The target was the anti-anti-sigma factor from Saccharopolyspora.

Target sequence: MSATSTTFGLVPPQASPSGVQQAPDIPAPARGDRPQRRADHHGGALELRLDRPSSDTIVLAVHGEVDTSTVRRLRELLWHRLASCTGTVVLDLSAMTFVNTSGLHLLDQCQRRAEEHDISFRVVRDDQGLLLRLLDLADAHVRFLVHADLRSALSPR

Starting sequence of the minibinder: LKGLSKEEKKELRKKWRKKRNETMDAIDDVYIALLALADWFVKEFGVSKKDADKIKDAIMELYREAAKVVQIMEKQL

Backbone model:
């Protein structure tokens, strides 16, 4: 009956800091504005591609939806690379077609981890305004810079 | 690392970091390839959401365990 069974709470960072479940998804609340997307895909439609433009930089390109089920795949890779000897990790969301508060939480966690390990974490926004609207709606106190394109994110600044 | 000079330890850690990076790059490539294979398989054969989740959970667990092996090696240094 030990209440200190932290093994059961293997995801305590997820549970402890996430009081943000009340933040609404960027899509309309009825979800009717995306009915065909759910019908076309059997689960989260997410494609990942990894590029290595230099020995110190990786680019994880995301195509598709960043939601509760798909964000876990991103988190596994990003979490381990944000503690490695990579100098810069770029999350390229330019081809992202959906994002919700789980995606925002992941970005915040990635930035905090990057800071702990002296890694530069950079984000490229989608061209549909999905990320920027979510950030604005959440009144997010984000500590990462959002880049308009990959060229900007790959600049040393 | 017993009996090694400061310069010899520095060189050995540099070699380790290079090997570690190459290995993590390969692990990342496998992870992404397996996710792509799983997505193709689920779509092509009409796999249920429950079974699709089981496949992806296994892939994520494999990635965690592979990265953990590298971490265990690093802790020996």
């Amino acid at each position: 009956m030990s209440a200190t069974s932290t093994t059961f709470g293997l995801v305590p960072p997820q549970a402890s800091p996430s009081g943000v479940q009340q933040a609404p998804d960027i899509p309309a609340p009825a979800r009717g504005d995306r009915p065909q997307r759910r019908a076309d895909h059997h689960g989260g439609a997410l494609e990942l591609r990894l590029d290595r433009p230099s020995s110190d930089t990786i680019v994880l390109a995301v195509h598709g939806e960043v939601d509760t089920s798909t964000v876990r795949r991103l988190r596994e890779l990003l979490w381990h690379r944000l503690a490695s000897c990579t100098g810069t990790v770029v999350l390229d969301l330019s081809a992202m077609t959906f994002v919700n508060t789980s995606g925002l939480h992941l970005l915040d966690q990635c930035q905090r981890r990057a800071e702990e390990h002296d890694i530069s974490f950079r984000v490229v926004r989608d061209d549909q305004g999905l990320l920027l609207r979510l950030l604005d709606l959440a009144d997010a106190h984000v500590r990462f810079l959002v880049h308009a394109d990959l060229r900007s994110a790959l600049s040393p600044r | 690392l017993k009996g090694l000079s400061k310069e010899e330890k520095k060189e050995l850690r540099k070699k380790w970091r290079k090997k570690r990076n190459e290995t993590m790059d390969a692990i990342d490539d496998v992870y992404i390839a397996l996710l792509a294979l799983a997505d193709w398989f689920v779509k092509e054969f009409g796999v249920s959401k429950k079974d699709a989740d089981k496949i992806k959970d296994a892939i994520m667990e494999l990635y965690r365990e592979a990265a953990k092996v590298v971490q265990i090696m690093e802790k020996q240094l």

Every structure here came from a model, and every effect on binding was predicted by scoring those modelled interfaces rather than measured.

We begin with D25Y/D29E/Y31N/I32Y, for which computed binding fell sharply. In the parent sequence, all four positions faced the target from the binder's first helix. D25 formed salt bridges with target R52 and R81, and D29 with R52. Y31 lay against target R73 and L77, hydrogen-bonding to the R73 backbone, while I32 sat among target L48, L50 and L77. The candidate could not be placed reliably, so we had no new contacts to read. Disturbing charge pairs and hydrophobic packing together was probably too much.

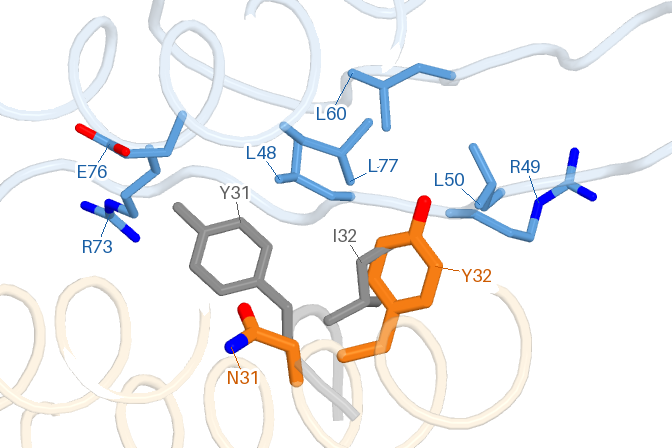
I32Y and Y31N laid onto the parent's pose near target L48, L50, R73 and L77, with old side chains gray, new ones orange and target residues blue. Throughout, dashed lines are the polar contacts of just the one model drawn; the text follows the consensus of the predictions, so the two can differ.

L35K/M60F was also predicted to bind far worse. Binder L35 had rested against target R73, and M60, on the second helix, against R72, R73 and E76. The candidate docked differently, with K35 making no lasting contact and F60 lying against target A83. A lysine beside an arginine invites repulsion, and a rigid ring may fit poorly where methionine could bend, but either mutation could have been responsible.

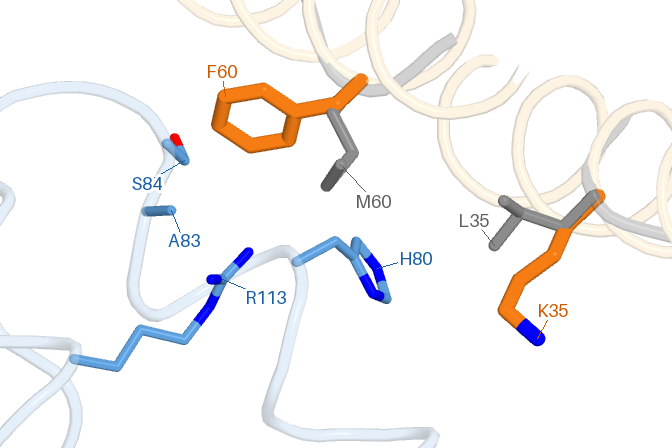
M60F and L35K, with the old binder laid onto the new pose, near target H80, A83, S84 and R113.

With F45Y alone, computed binding went down. This added one hydroxyl to a ring on the binder's first helix. Neither residue kept a regular contact with the target, so the contacts did not explain the loss.

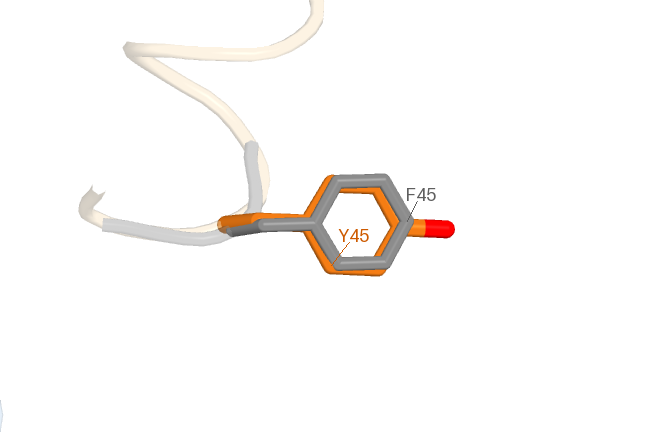
F45Y, with the old binder laid onto the new pose and no target residue near enough to draw.

The candidate I32P/V42Y/D57R/M60D was far inferior by the score, and the model could not settle on a pose. Binder V42 had only grazed target H42, but the other positions were well engaged. Proline tends to break a helix, and here it replaced the isoleucine on the target's leucines. D57R turned a salt bridge with target R72 into a potential repulsion, and M60D put a short acid where methionine had lain beside target E76. Any of these could have contributed.

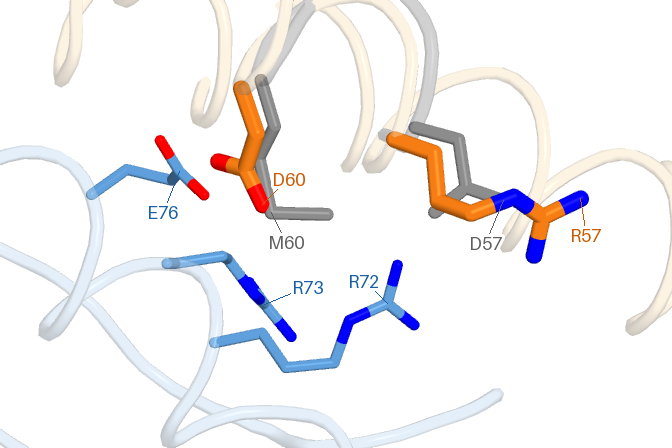
M60D and D57R laid onto the parent's pose near target R72, R73 and E76.

D25E/D39I/R64Y/A67S brought another large drop in computed binding, again without a trustworthy pose. In the parent sequence, R64 had formed a salt bridge with target E76, A67 had touched target H80, and D39 had just reached target L46 and R73. Tyrosine could not supply the charge of R64, and glutamate lengthened the side chain serving target R52 and R81, though we could not apportion the loss.

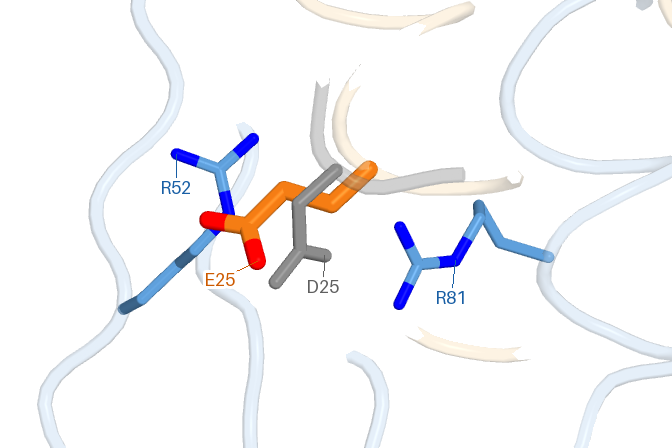
D25E laid onto the parent's pose beside target R52 and R81.

For I32S/L35F, predicted binding was much weaker, and the placement was too uncertain to interpret. These positions lay about one helical turn apart. A small polar serine would leave the target's leucines poorly covered, while phenylalanine might crowd target R73, where leucine had fitted.

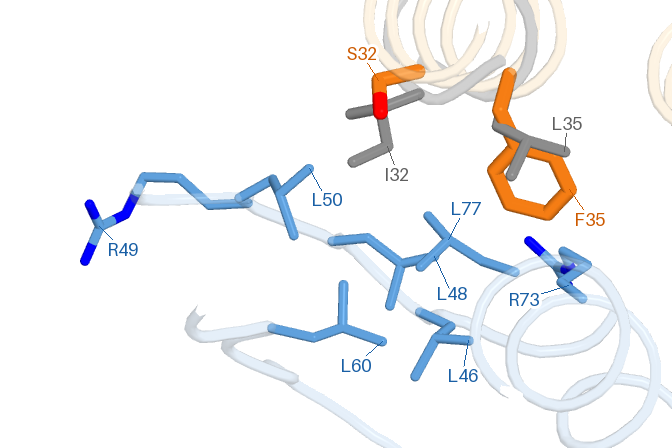
I32S and L35F laid onto the parent's pose near target L48, L50, R73 and L77.

Next came D25E by itself, and computed binding went down. The glutamate kept the packing, the backbone hydrogen bond and the salt bridge with target R52, but lost the salt bridge with R81. The charge was the same, so this looked like a matter of geometry: the shorter aspartate could apparently serve both arginines at once.

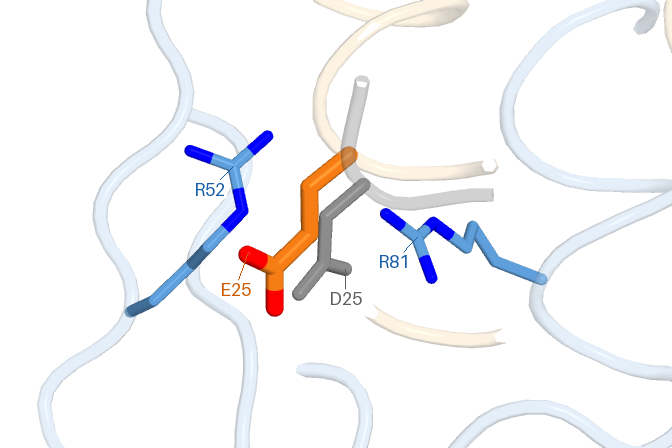
D25E with target R52 and R81.

D29Q/D39N was predicted to bind better. Both mutations turned an acid on the first helix into a neutral amide. Binder position 29 exchanged its salt bridge with target R52 for a hydrogen bond to the backbone of target L50. Position 39, previously at the fringe, now hydrogen-bonded to the backbone of target L46. An amide can donate a hydrogen bond as well as accept one, which plausibly suited this target strand.

The pose shifted too. Binder N21 came against target R52, I32 reached target R49, and D53 paired with target R73, while D25 lost its backbone hydrogen bond to R52 and D28 its packing against R81. We could not split the credit, and both mutations went into the new parent sequence.

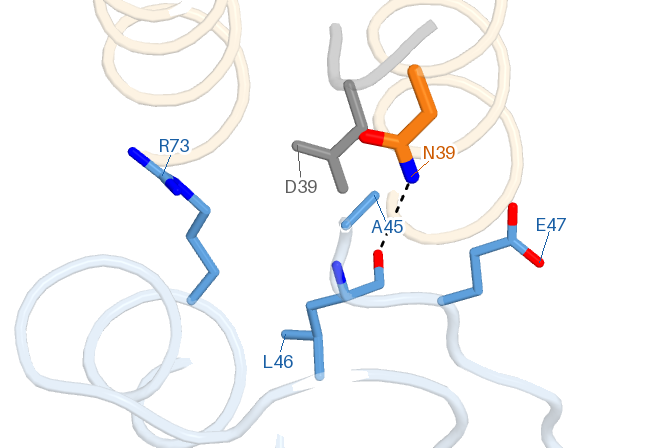
D39N with target A45, L46, E47 and R73.

V42I/K49E was inferior to that parent by the score. Binder position 42 brushed target H42 both before and after. At position 49, on the second helix, lysine had skimmed target G43, and glutamate instead skimmed R38, A39 and H41. Such faint contacts offered no clear reason for the decline.

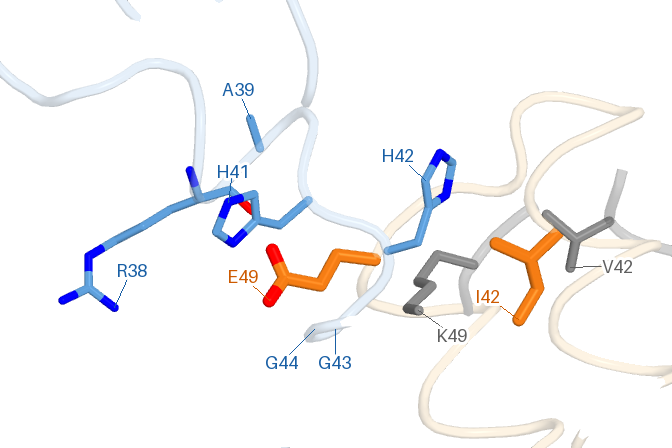
K49E and V42I near target R38, A39, H41, H42 and G43.

With K56Y, computed binding went up. The binder's lysine, on the second helix, had pressed against target R73, putting two positive charges close together. Tyrosine kept the contact without the charge, and aromatic rings often lie well against arginine, so relief of repulsion was a likely explanation. Binder R64 also gained packing against target E76, although Y31 no longer packed against R73 and D53 lost its salt bridge there. Y56 joined the parent sequence.

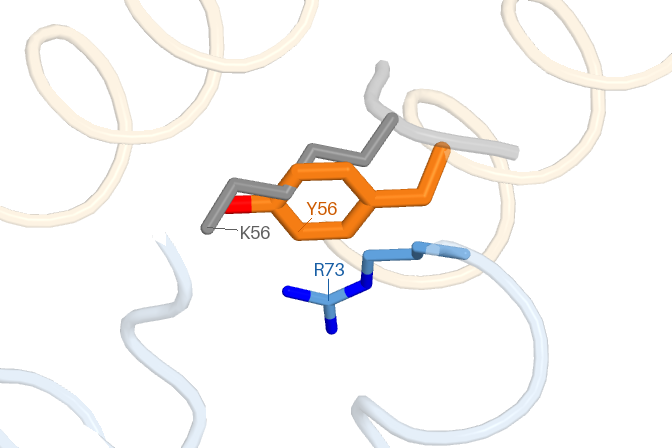
K56Y beside target R73.

D25N/M60L/Y63E/E74H scored as far inferior, and the pose moved. Binder N25 hydrogen-bonded to target R52 but could form neither of the aspartate's salt bridges. L60 touched target R73 and L77, leaving R72 and E76. Y63 had spread across target E76, L77 and H80, whereas E63 made just a salt bridge with R81. Position 74 lost a marginal contact with target C85.

Elsewhere, binder N21 found target T86 and D28 found R52, but M24 came off R81, D28 came off L77, and Q29 lost its bond to L50. The new polar contacts apparently did not make up for what was given away.

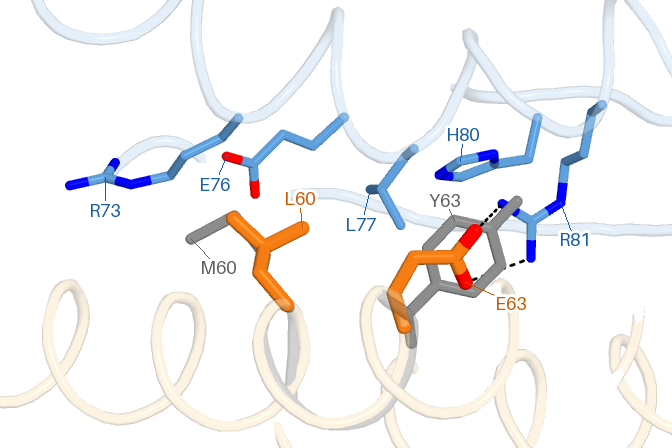
M60L and Y63E, with the old binder laid onto the new pose, near target R73, E76, L77, H80 and R81.

Computed binding dropped steeply for N21Q/M24L/Q29F/L35Q, again with a shifted pose. Binder N21 had touched target R52 and bonded to the S55 backbone, while Q21 bonded to T86 instead. L24 stayed against target R81 but lacked the methionine residue's backbone hydrogen bond to it and its contact with S84. F29 gave up the hydrogen bond to target L50 and found no stable partner. Q35 still lay against target R73 and added a hydrogen bond. Losing the link to the strand may have mattered, but it was not tested alone.

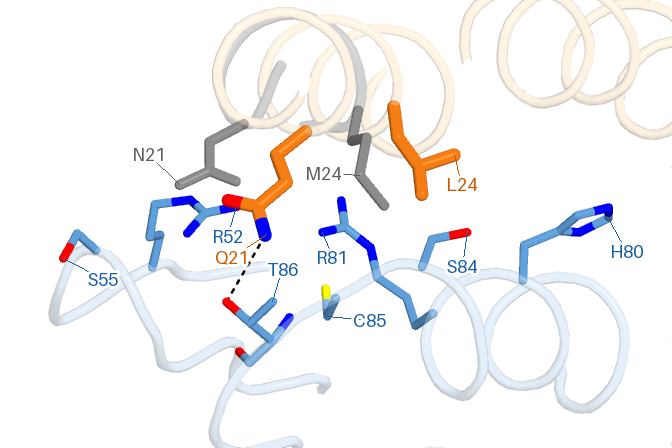
N21Q and M24L near target R52, S55, R81, S84 and T86.

N21D left computed binding about where it was. The aspartate still rested against target R52, but the hydrogen bond to the target's S55 backbone was gone. That bond seemed dispensable, and the parent sequence kept its asparagine.

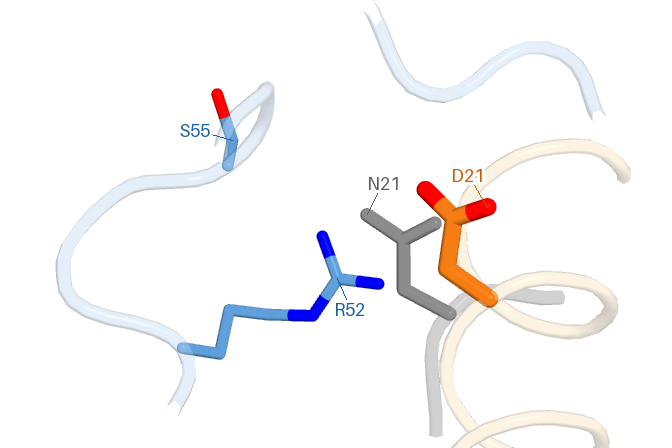
N21D with target R52 and S55.

L35E was predicted to bind far worse. Like the leucine, the glutamate lay against target R73, and it added a salt bridge, while binder N39 gained a hydrogen bond to the same arginine. So the contacts alone did not account for the result. One possibility is that a partly buried charge paid more for shedding water than it recovered by pairing.

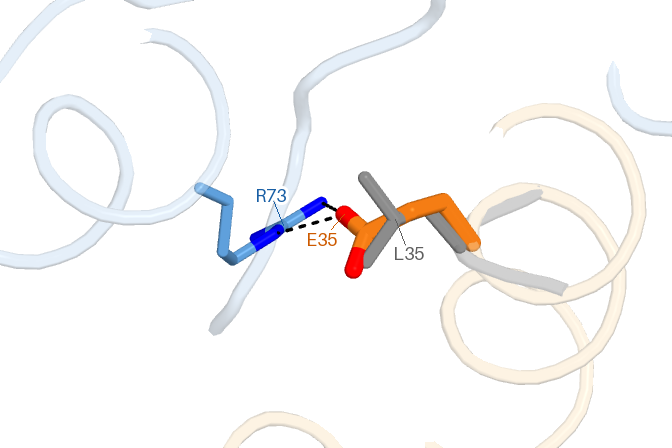
L35E beside target R73, with the old binder laid onto the new pose.

I32M lowered computed binding. Methionine touched the same target residues as isoleucine, namely L48, R49, L50 and L77. Binder M24 gained contact with target H80, but Q29 lost its hydrogen bond to the L50 backbone. The compact, branched isoleucine may have seated the helix against the strand more precisely.

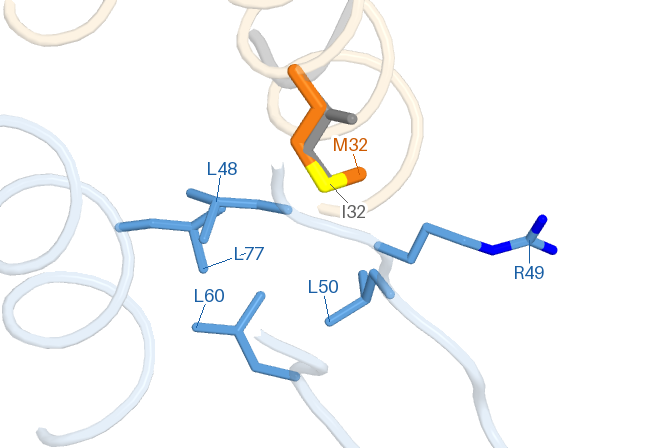
I32M among target L48, R49, L50 and L77.

K19F/N21D/D28S/F45Y was superior by the score. The pose shifted, and binder position 21 left target R52 and S55 to hydrogen-bond with both the side chain and the backbone of T86. D28 had packed against target L50 and L77 and formed a salt bridge with R81. The smaller S28 kept the L77 contact and hydrogen-bonded to R81. Binder R20 came against target S84, while positions 19 and 45 had no persistent target contact before or after.

Remember that N21D alone had made little difference, and F45Y alone had lowered computed binding in the starting sequence. The serine may have let the helix settle differently, but no single mutation could be credited. All four were kept.

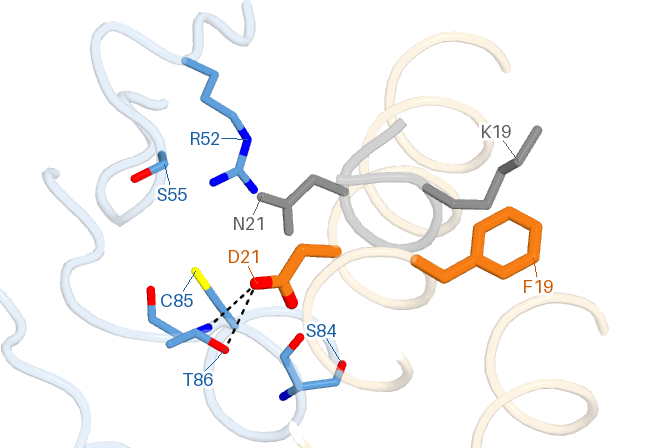
N21D and K19F, with target R52, S55, S84, C85 and T86.

That gave us the best design overall, carrying K19F/N21D/D28S/D29Q/D39N/F45Y/K56Y. It had a confidently modelled interface and was predicted to bind far better than the starting sequence.

Final sequence: LKGLSKEEKKELRKKWRKFRDETMDAISQVYIALLALANWFVKEYGVSKKDADKIYDAIMELYREAAKVVQIMEKQL

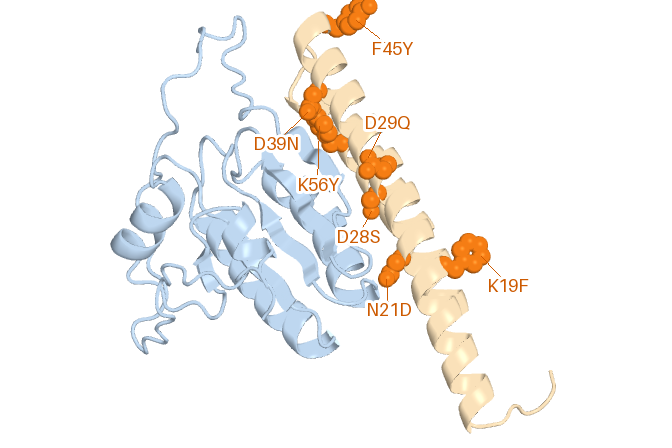
The final complex, with the target pale blue, the binder pale orange and the side chains that differ from the start as orange spheres.

So what did this target want? The predictions favored a hydrophobic center on the binder's first helix, with isoleucine at 32 on the target's leucines and leucine at 35 against target R73. Around it, they favored aspartate at 25 for target R52 and R81, and the pair of amides at 29 and 39 for the backbone of the target strand. The best model also used R20 and D21 at target S84 and T86, and M24 and S28 at R81, although their separate contributions were unresolved.

On the second helix, the clearest preference was tyrosine over lysine at 56, beside target R73. Binder M60, Y63 and A67, together with Y31 from the first helix, covered the target helix from R72 to H80, and D57 and R64 paired with target R72 and E76. These were only ever mutated in groups, all predicted to bind far worse.

The predictions argued against lengthening D25, replacing I32 even with methionine, putting a charge at 35, or placing a positive side chain against target R73. Above all, they argued against giving up a well-fitted hydrophobic side chain just to add a salt bridge.